# Reading a minibinder's interface with ThiS, one swap at a time

Our target was the sulfur carrier protein ThiS from Bacillota: MLKVNGKDRMFTAGKTVMDLLREMKYPAERVAVERNGDIVPKRCFSEVCLEDGDTIEVVSFVGGG

Our starting point was an 85-residue minibinder: PSEEERLERRMAREIRKYSNEFRRLLREGKAPRTFDLKKIGINLDDPPLIIFQKLMSRYENTTDPKTRIEVLAGFFWLANQLDVQ

Folding the sequences together gives this model.
């Protein structure tokens, strides 16, 4: 069980931050991510695995910016 | 240190400072999670240095609390892009 943007969310073991962004339909080029109080750099989205109990904040940037 | 190195150190320091401020607001429930930075003149397709300079200028010149949060979110985005923590 994850907490993403303050809401509980089920996850599949072995999935990454990038997988989460895809499931939530966030364009990876337009988001900034924090996991358990630490920034997840864009270069690490496909390397950081989700773990039970993770707290994740996803901030999205829309509108051509 | 060269001028280039001094600029890079200053940029990283400022990005970290303001990104940390934004993250605090997120934890306190005082910031939204969706932003349109084009409204404050920030194009995320610009080179990172250009984005940084515009964010610094907006931060120094704004008194509007909403705009200040938007600028802080831009610094958070830069920290993500440039791996600054």
């Amino acid at each position: 069980m994850l907490k993403v943007n303050g809401k509980d969310r089920m996850f599949t073991a072995g999935k990454t931050v990038m997988d989460l962004l895809r499931e939530m339909k966030y364009p990876a080029e337009r988001v900034a991510v924090e996991r358990n109080g630490d920034i997840v750099p864009k270069r690490c989205f496909s390397e950081v695995c989700l773990e039970d109990g993770d707290t994740i904040e996803v901030v999205s940037f829309v509108g051509g910016g | 240190p060269s001028e280039e190195e001094r600029l890079e150190r200053r940029m990283a320091r400022e990005i970290r400072k303001y990104s940390n401020e934004f993250r605090r607001l997120l934890r306190e429930g005082k910031a939204p999670r969706t932003f349109d930075l084009k409204k404050i003149g920030i194009n995320l397709d610009d080179p990172p240095l250009i984005i940084f300079q515009k964010l610094m200028s907006r931060y120094e010149n704004t008194t509007d609390p909403k705009t200040r949060i938007e600028v802080l979110a831009g610094f958070f985005w830069l920290a993500n892009q440039l791996d600054v923590q």

Let's begin with the site. ThiS offered a hydrophobic surface formed by Ala32, Ile39, Val59 and Phe61, accompanied by the acidic Glu34 and Glu57 and the basic Arg30 and Arg43. Its chain ended in a glycine tail, Gly63 to Gly65. The binder met this surface with its first and third helices, while a loop made backbone hydrogen bonds to the target's Ser60 and Val62.

All structures and outcomes here were computed rather than measured, and they may be mistaken. Each mutant was made from, and compared with, the best design up to that point, which we'll call the working design.

## 1. L44N

Relative to the starting design, L44N was predicted to strongly disfavor complex formation. The binder's loop residue Leu44 had rested against the target's Arg30, Phe61 and Gly65, whereas asparagine only grazed Gly63. The neighboring binder Asp45 also lost its salt bridge to Arg30, and binder Thr34 let go of the target. Leucine's hydrophobic bulk probably helped seat the whole loop, and it stayed.

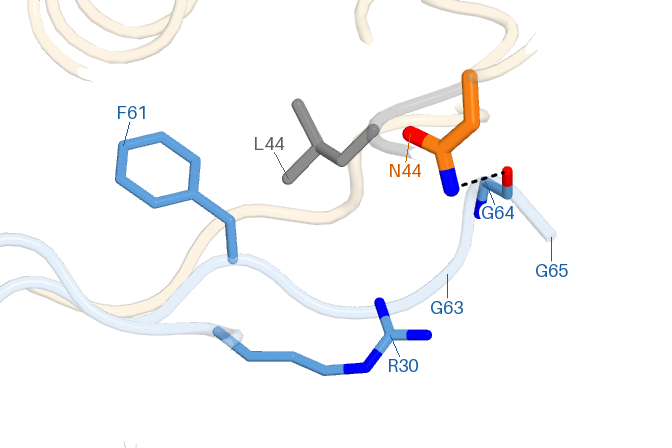
L44N, with the old side chain in gray, the new one in orange, and target Arg30, Phe61 and Gly63 to Gly65 in blue. These views use one predicted model apiece and draw its polar contacts as dashes; some don't hold up in repeat predictions, and the text doesn't count them.

## 2. K38Y

Given K38Y, the mutant was expected to roughly equal the working design in binding. In the same binder loop, Lys38 had hardly reached the target's Gly63, while tyrosine lay against both Gly63 and Gly64. Perhaps covering a flexible glycine tail offered little reward. The swap was not kept.

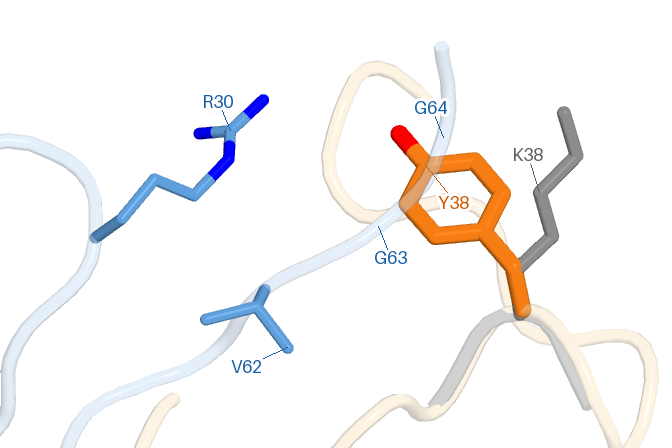
K38Y beside target Arg30, Val62, Gly63 and Gly64.

## 3. A73V

After A73V, the binder showed a large loss in predicted affinity. Ala73, on its third helix, had fitted against the target's Phe61. Valine, though bigger, scarcely met that ring, and binder Leu44 lost contact with it too, while binder Thr34 came away from target Ser60 and Val62. Most likely the branched side chain did not fit and shifted its surroundings. Alanine remained.

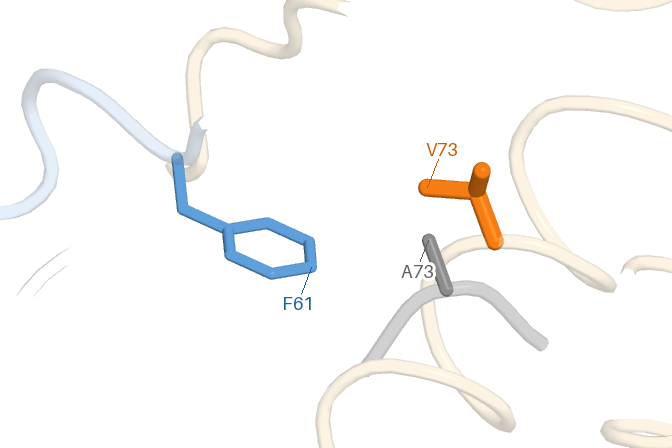
A73V beside target Phe61.

## 4. D83T

A quick look at D83T: it hurt predicted binding. Near the binder's C-terminus, Asp83 had touched the target's Pro41 and formed a salt bridge with its Arg43. Threonine kept only the proline contact. The missing charge may have contributed, although this swap could not separate that from the cost of adding a branched side chain. It was set aside.

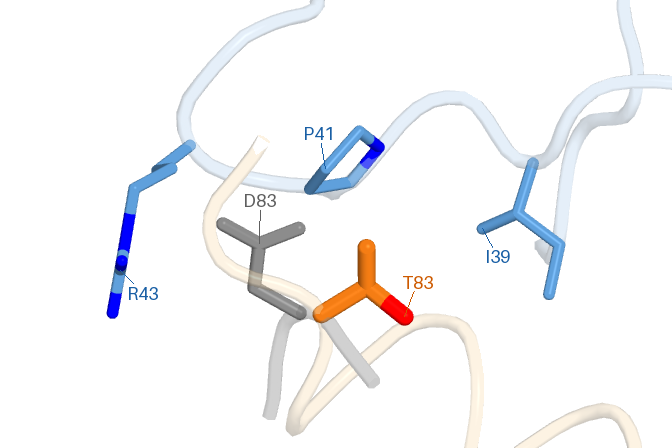
D83T with target Ile39, Pro41 and Arg43.

## 5. Q85M

With Q85M, the modelled association seemed to hold. The binder's last residue still leaned on target Ile39, but methionine could not supply glutamine's hydrogen bond to that backbone. Elsewhere, binder Trp77 and Gln81 gained hydrogen bonds to the target backbone, while binder Asn80 lost its bond to target Val33. These changes may have balanced out, and Gln85 stayed.

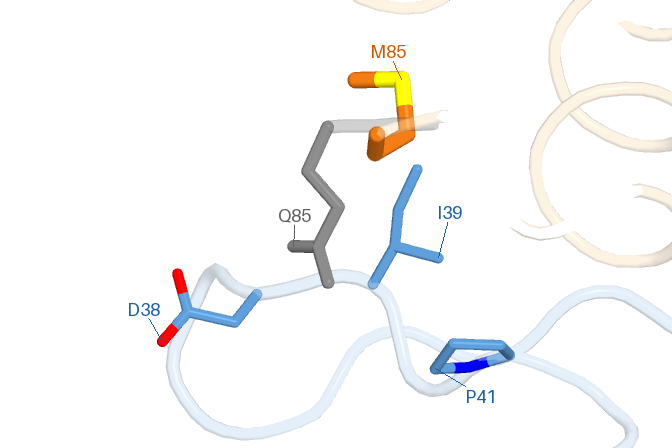
Q85M with target Asp38, Ile39 and Pro41.

## 6. R33H

Relative to the working design, R33H was predicted to leave complex formation essentially unaffected. In the binder's loop, histidine preserved arginine's contacts with target Asn5 and its backbone hydrogen bond with target Ser60. The salt bridge to target Glu57 became a hydrogen bond, apparently an adequate substitute. Arginine was retained.

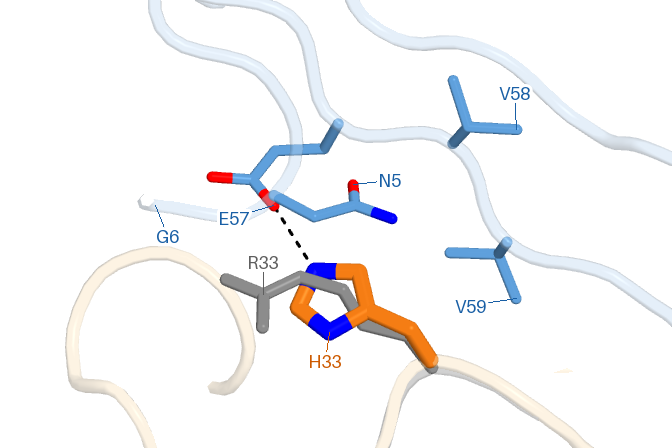
R33H near target Asn5, Gly6 and Glu57 to Val59.

## 7. W77F

Given W77F, the mutant was expected to bind about as well as the working design. Trp77, on the binder's third helix, had lain against the target's Phe61. Phenylalanine did likewise and also reached target Arg30, suggesting that a smaller aromatic ring was enough. The working design kept tryptophan.

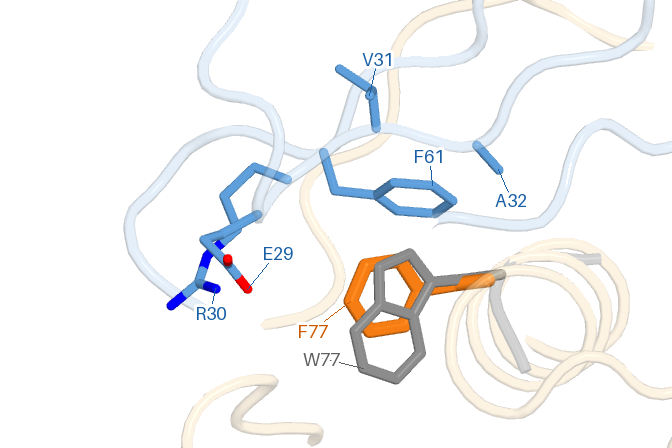
W77F among target Glu29 to Ala32 and Phe61.

## 8. L26R

After L26R, the binder showed a gain in predicted affinity. Leu26, on its first helix, had contacted the target's Val59. Arginine traded that for a salt bridge with target Glu57, and binder Arg33, Phe76 and Trp77 picked up contacts as well. Because binder Phe22, Phe35 and Phe76 already covered Val59, pairing with the acid was plausibly a better use of this position. This mutant became the working design.

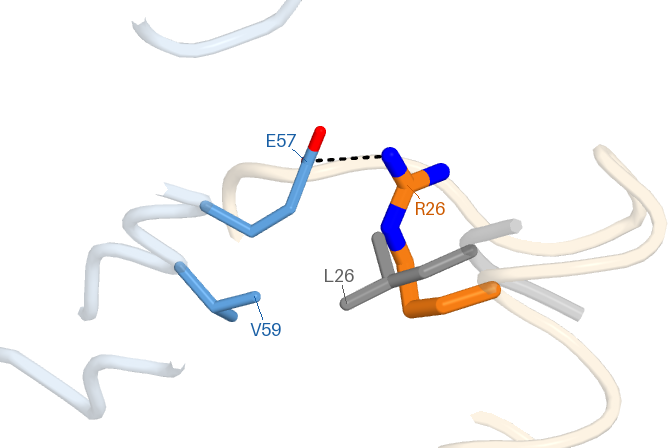
L26R beside target Glu57 and Val59.

## 9. L37Q

Briefly, L37Q seemed to hurt computed binding. The binder's loop residue Leu37 had sat against target Phe61. Glutamine gave that up and made a backbone hydrogen bond with target Val62, while binder Asp36 lost its contact with that valine. Binder Ile40 now touched Phe61, but apparently could not make up for the missing leucine. The swap was dropped.

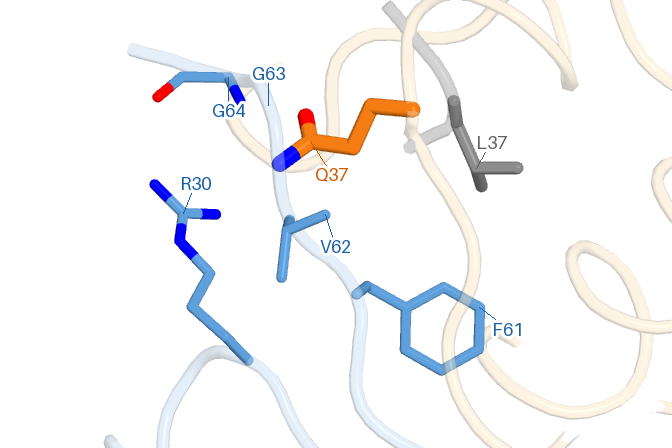
L37Q with target Arg30 and Phe61 to Gly64.

## 10. D83G

With D83G, the modelled association seemed to improve. Yet glycine only brushed the target's Pro41 and Arg43, the salt bridge was gone, and binder Gln81 lost hydrogen bonds to the target backbone. The contacts did not explain this result.

Recall that threonine also removed the bridge, in an earlier working design, and fared worse. Charge alone therefore could not account for both outcomes; perhaps this loop benefited from glycine's backbone freedom. D83G was carried forward with L26R.

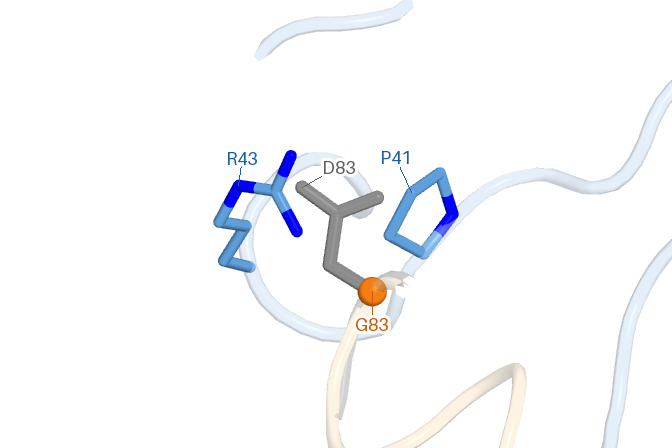
D83G beside target Pro41 and Arg43.

## 11. F35V

Relative to the working design, F35V was predicted to disfavor complex formation. The binder's loop residue Phe35 had spanned the target's Val59 and Phe61. Valine preserved the backbone hydrogen bonds to target Ser60 and Val62 but no longer reached Val59. Further along the binder loop, Leu44 left target Phe61 and Asp45 lost its bridge to target Arg30, so the ring may have helped position the loop. Phenylalanine stayed.

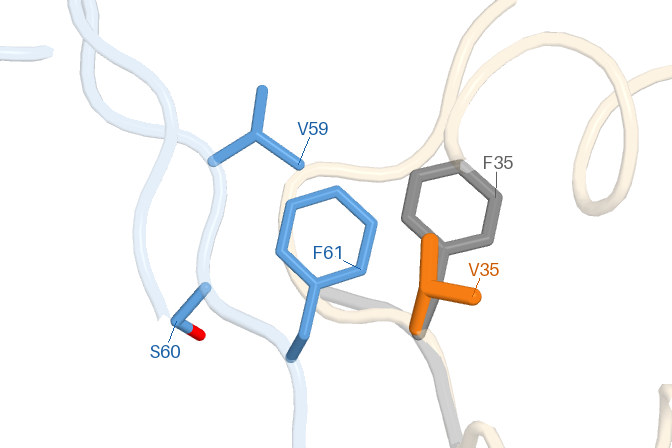
F35V against target Val59, Ser60 and Phe61.

## 12. F35I

Given F35I, the mutant was expected to fall short of the working design in binding. Isoleucine, a carbon larger than valine, still touched target Phe61 without reaching Val59, and binder Leu44 and Asp45 suffered the same losses. Hydrophobicity alone seemed insufficient without the ring's reach or flat shape. This swap was also left behind.

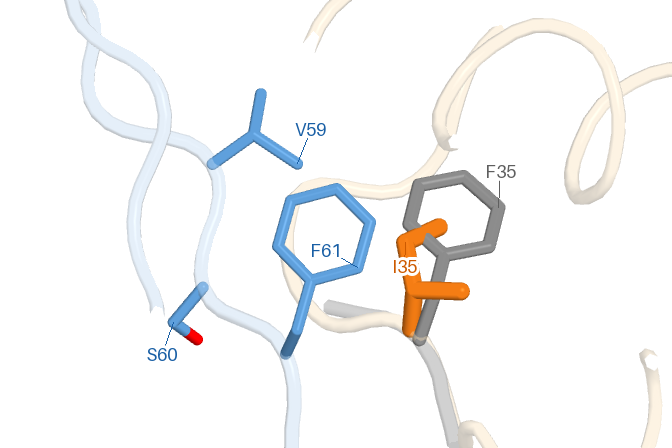
F35I against target Val59, Ser60 and Phe61.

## 13. N80G

After N80G, the binder gained predicted affinity over the working design. Asn80, on its third helix, had touched target Ala32 and hydrogen-bonded to the backbone of target Val33. Glycine retained only the backbone bond with target Lys42, so no new contact accounted for the gain. Possibly it relieved crowding, or spared the cost of burying a polar amide. N80G joined the working design.

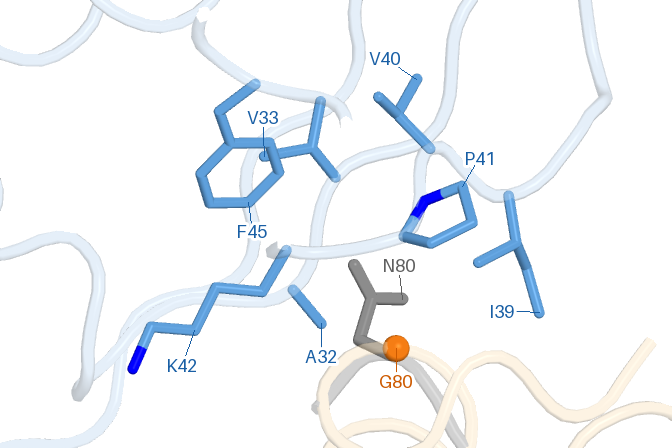
N80G among target Ala32, Val33, Ile39 to Lys42 and Phe45.

## 14. F35Y

A quick look at F35Y: it seemed neutral for predicted binding. Tyrosine spanned the target's Val59 and Phe61 and maintained the loop's backbone hydrogen bonds. Set beside valine and isoleucine, this suggested that the aromatic ring mattered and that an added hydroxyl was simply tolerated. The binder kept Phe35.

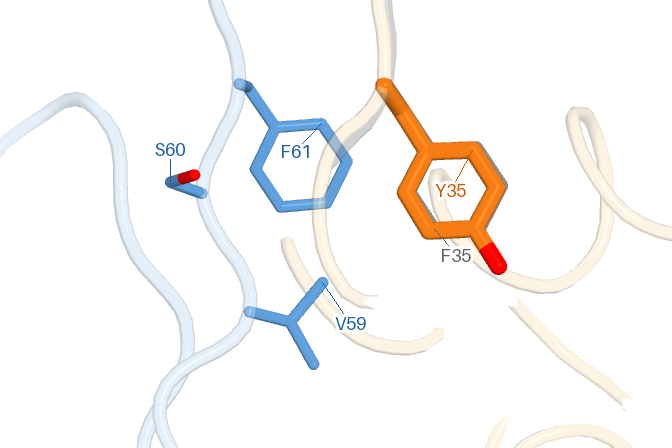
F35Y against target Val59, Ser60 and Phe61.

## 15. L37Q

With L37Q, now on a binder carrying both glycine swaps, the modelled association seemed to deteriorate. Here leucine had contacted target Phe61 and Gly65, with a backbone bond to the latter. Glutamine instead hydrogen-bonded to the target backbone at Val62 and Gly63 and lay against Gly64. In both backgrounds, then, new polar contacts appeared a poor exchange for leucine on Phe61. Leucine was retained.

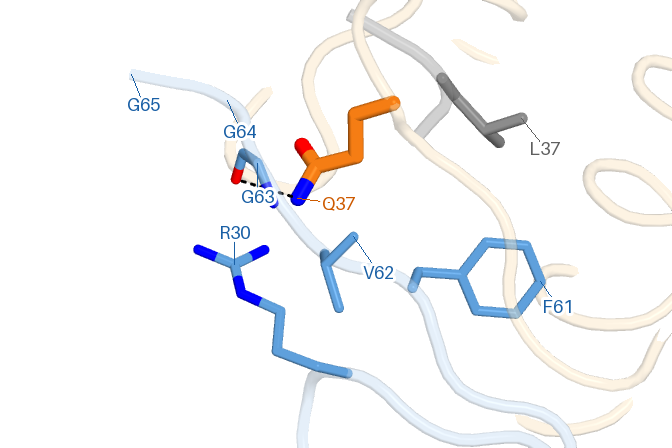
L37Q with target Arg30 and Phe61 to Gly65.

## 16. E70A

Relative to the working design, E70A was predicted to leave complex formation about the same. Neither glutamate nor alanine at this position on the binder's third helix made lasting contact with ThiS, which probably explained the indifference. The swap was not adopted.

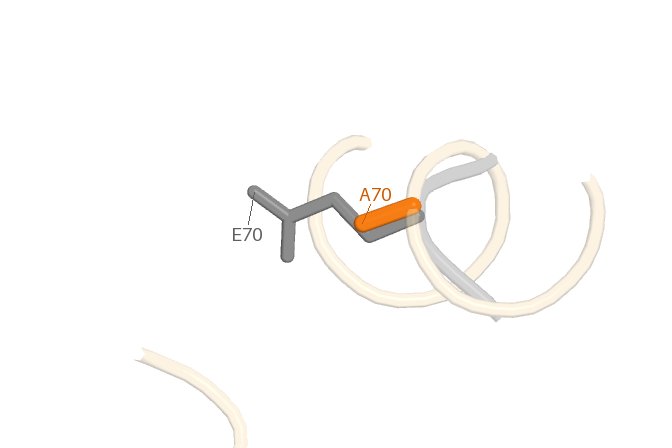
E70A, with no target residue near enough to draw.

## What ThiS asked of a binder

The best design overall carried L26R, D83G and N80G. It was predicted to bind far better than the start, with a confidently modelled interface.

Here is its sequence: PSEEERLERRMAREIRKYSNEFRRLRREGKAPRTFDLKKIGINLDDPPLIIFQKLMSRYENTTDPKTRIEVLAGFFWLAGQLGVQ

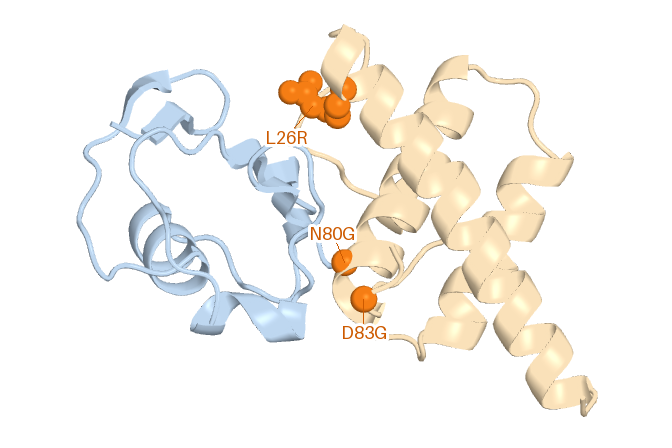
The final complex, with ThiS in pale blue, the binder in pale orange, and the changes L26R, N80G and D83G as orange spheres.

So what should we take home? The predictions favored a closely fitted hydrophobic surround for the target's Phe61. On the binder, that meant leucines at 37 and 44, a small alanine at 73, and either tryptophan or phenylalanine at 77. Binder position 35 did best with an aromatic ring spanning target Val59 and Phe61, while its backbone paired with target Ser60 and Val62.

Toward the target's acids, the predictions favored complementary partners: arginine at binder position 26 and either arginine or histidine at 33, all facing target Glu57. Binder Arg23 paired with target Glu34, and binder Phe22 and Phe76 covered hydrophobic surface, although those positions were never varied. Near the target's Pro41 to Arg43, glycine was favored at binder positions 80 and 83, for reasons the contacts left open.

The swaps to avoid in the binder, by these predictions, were polar amides at 37 or 44 and beta-branched side chains at 35, 73 or 83. Extra contact with the target's glycine tail brought no clear benefit, and it did not compensate for a poorer fit around Phe61.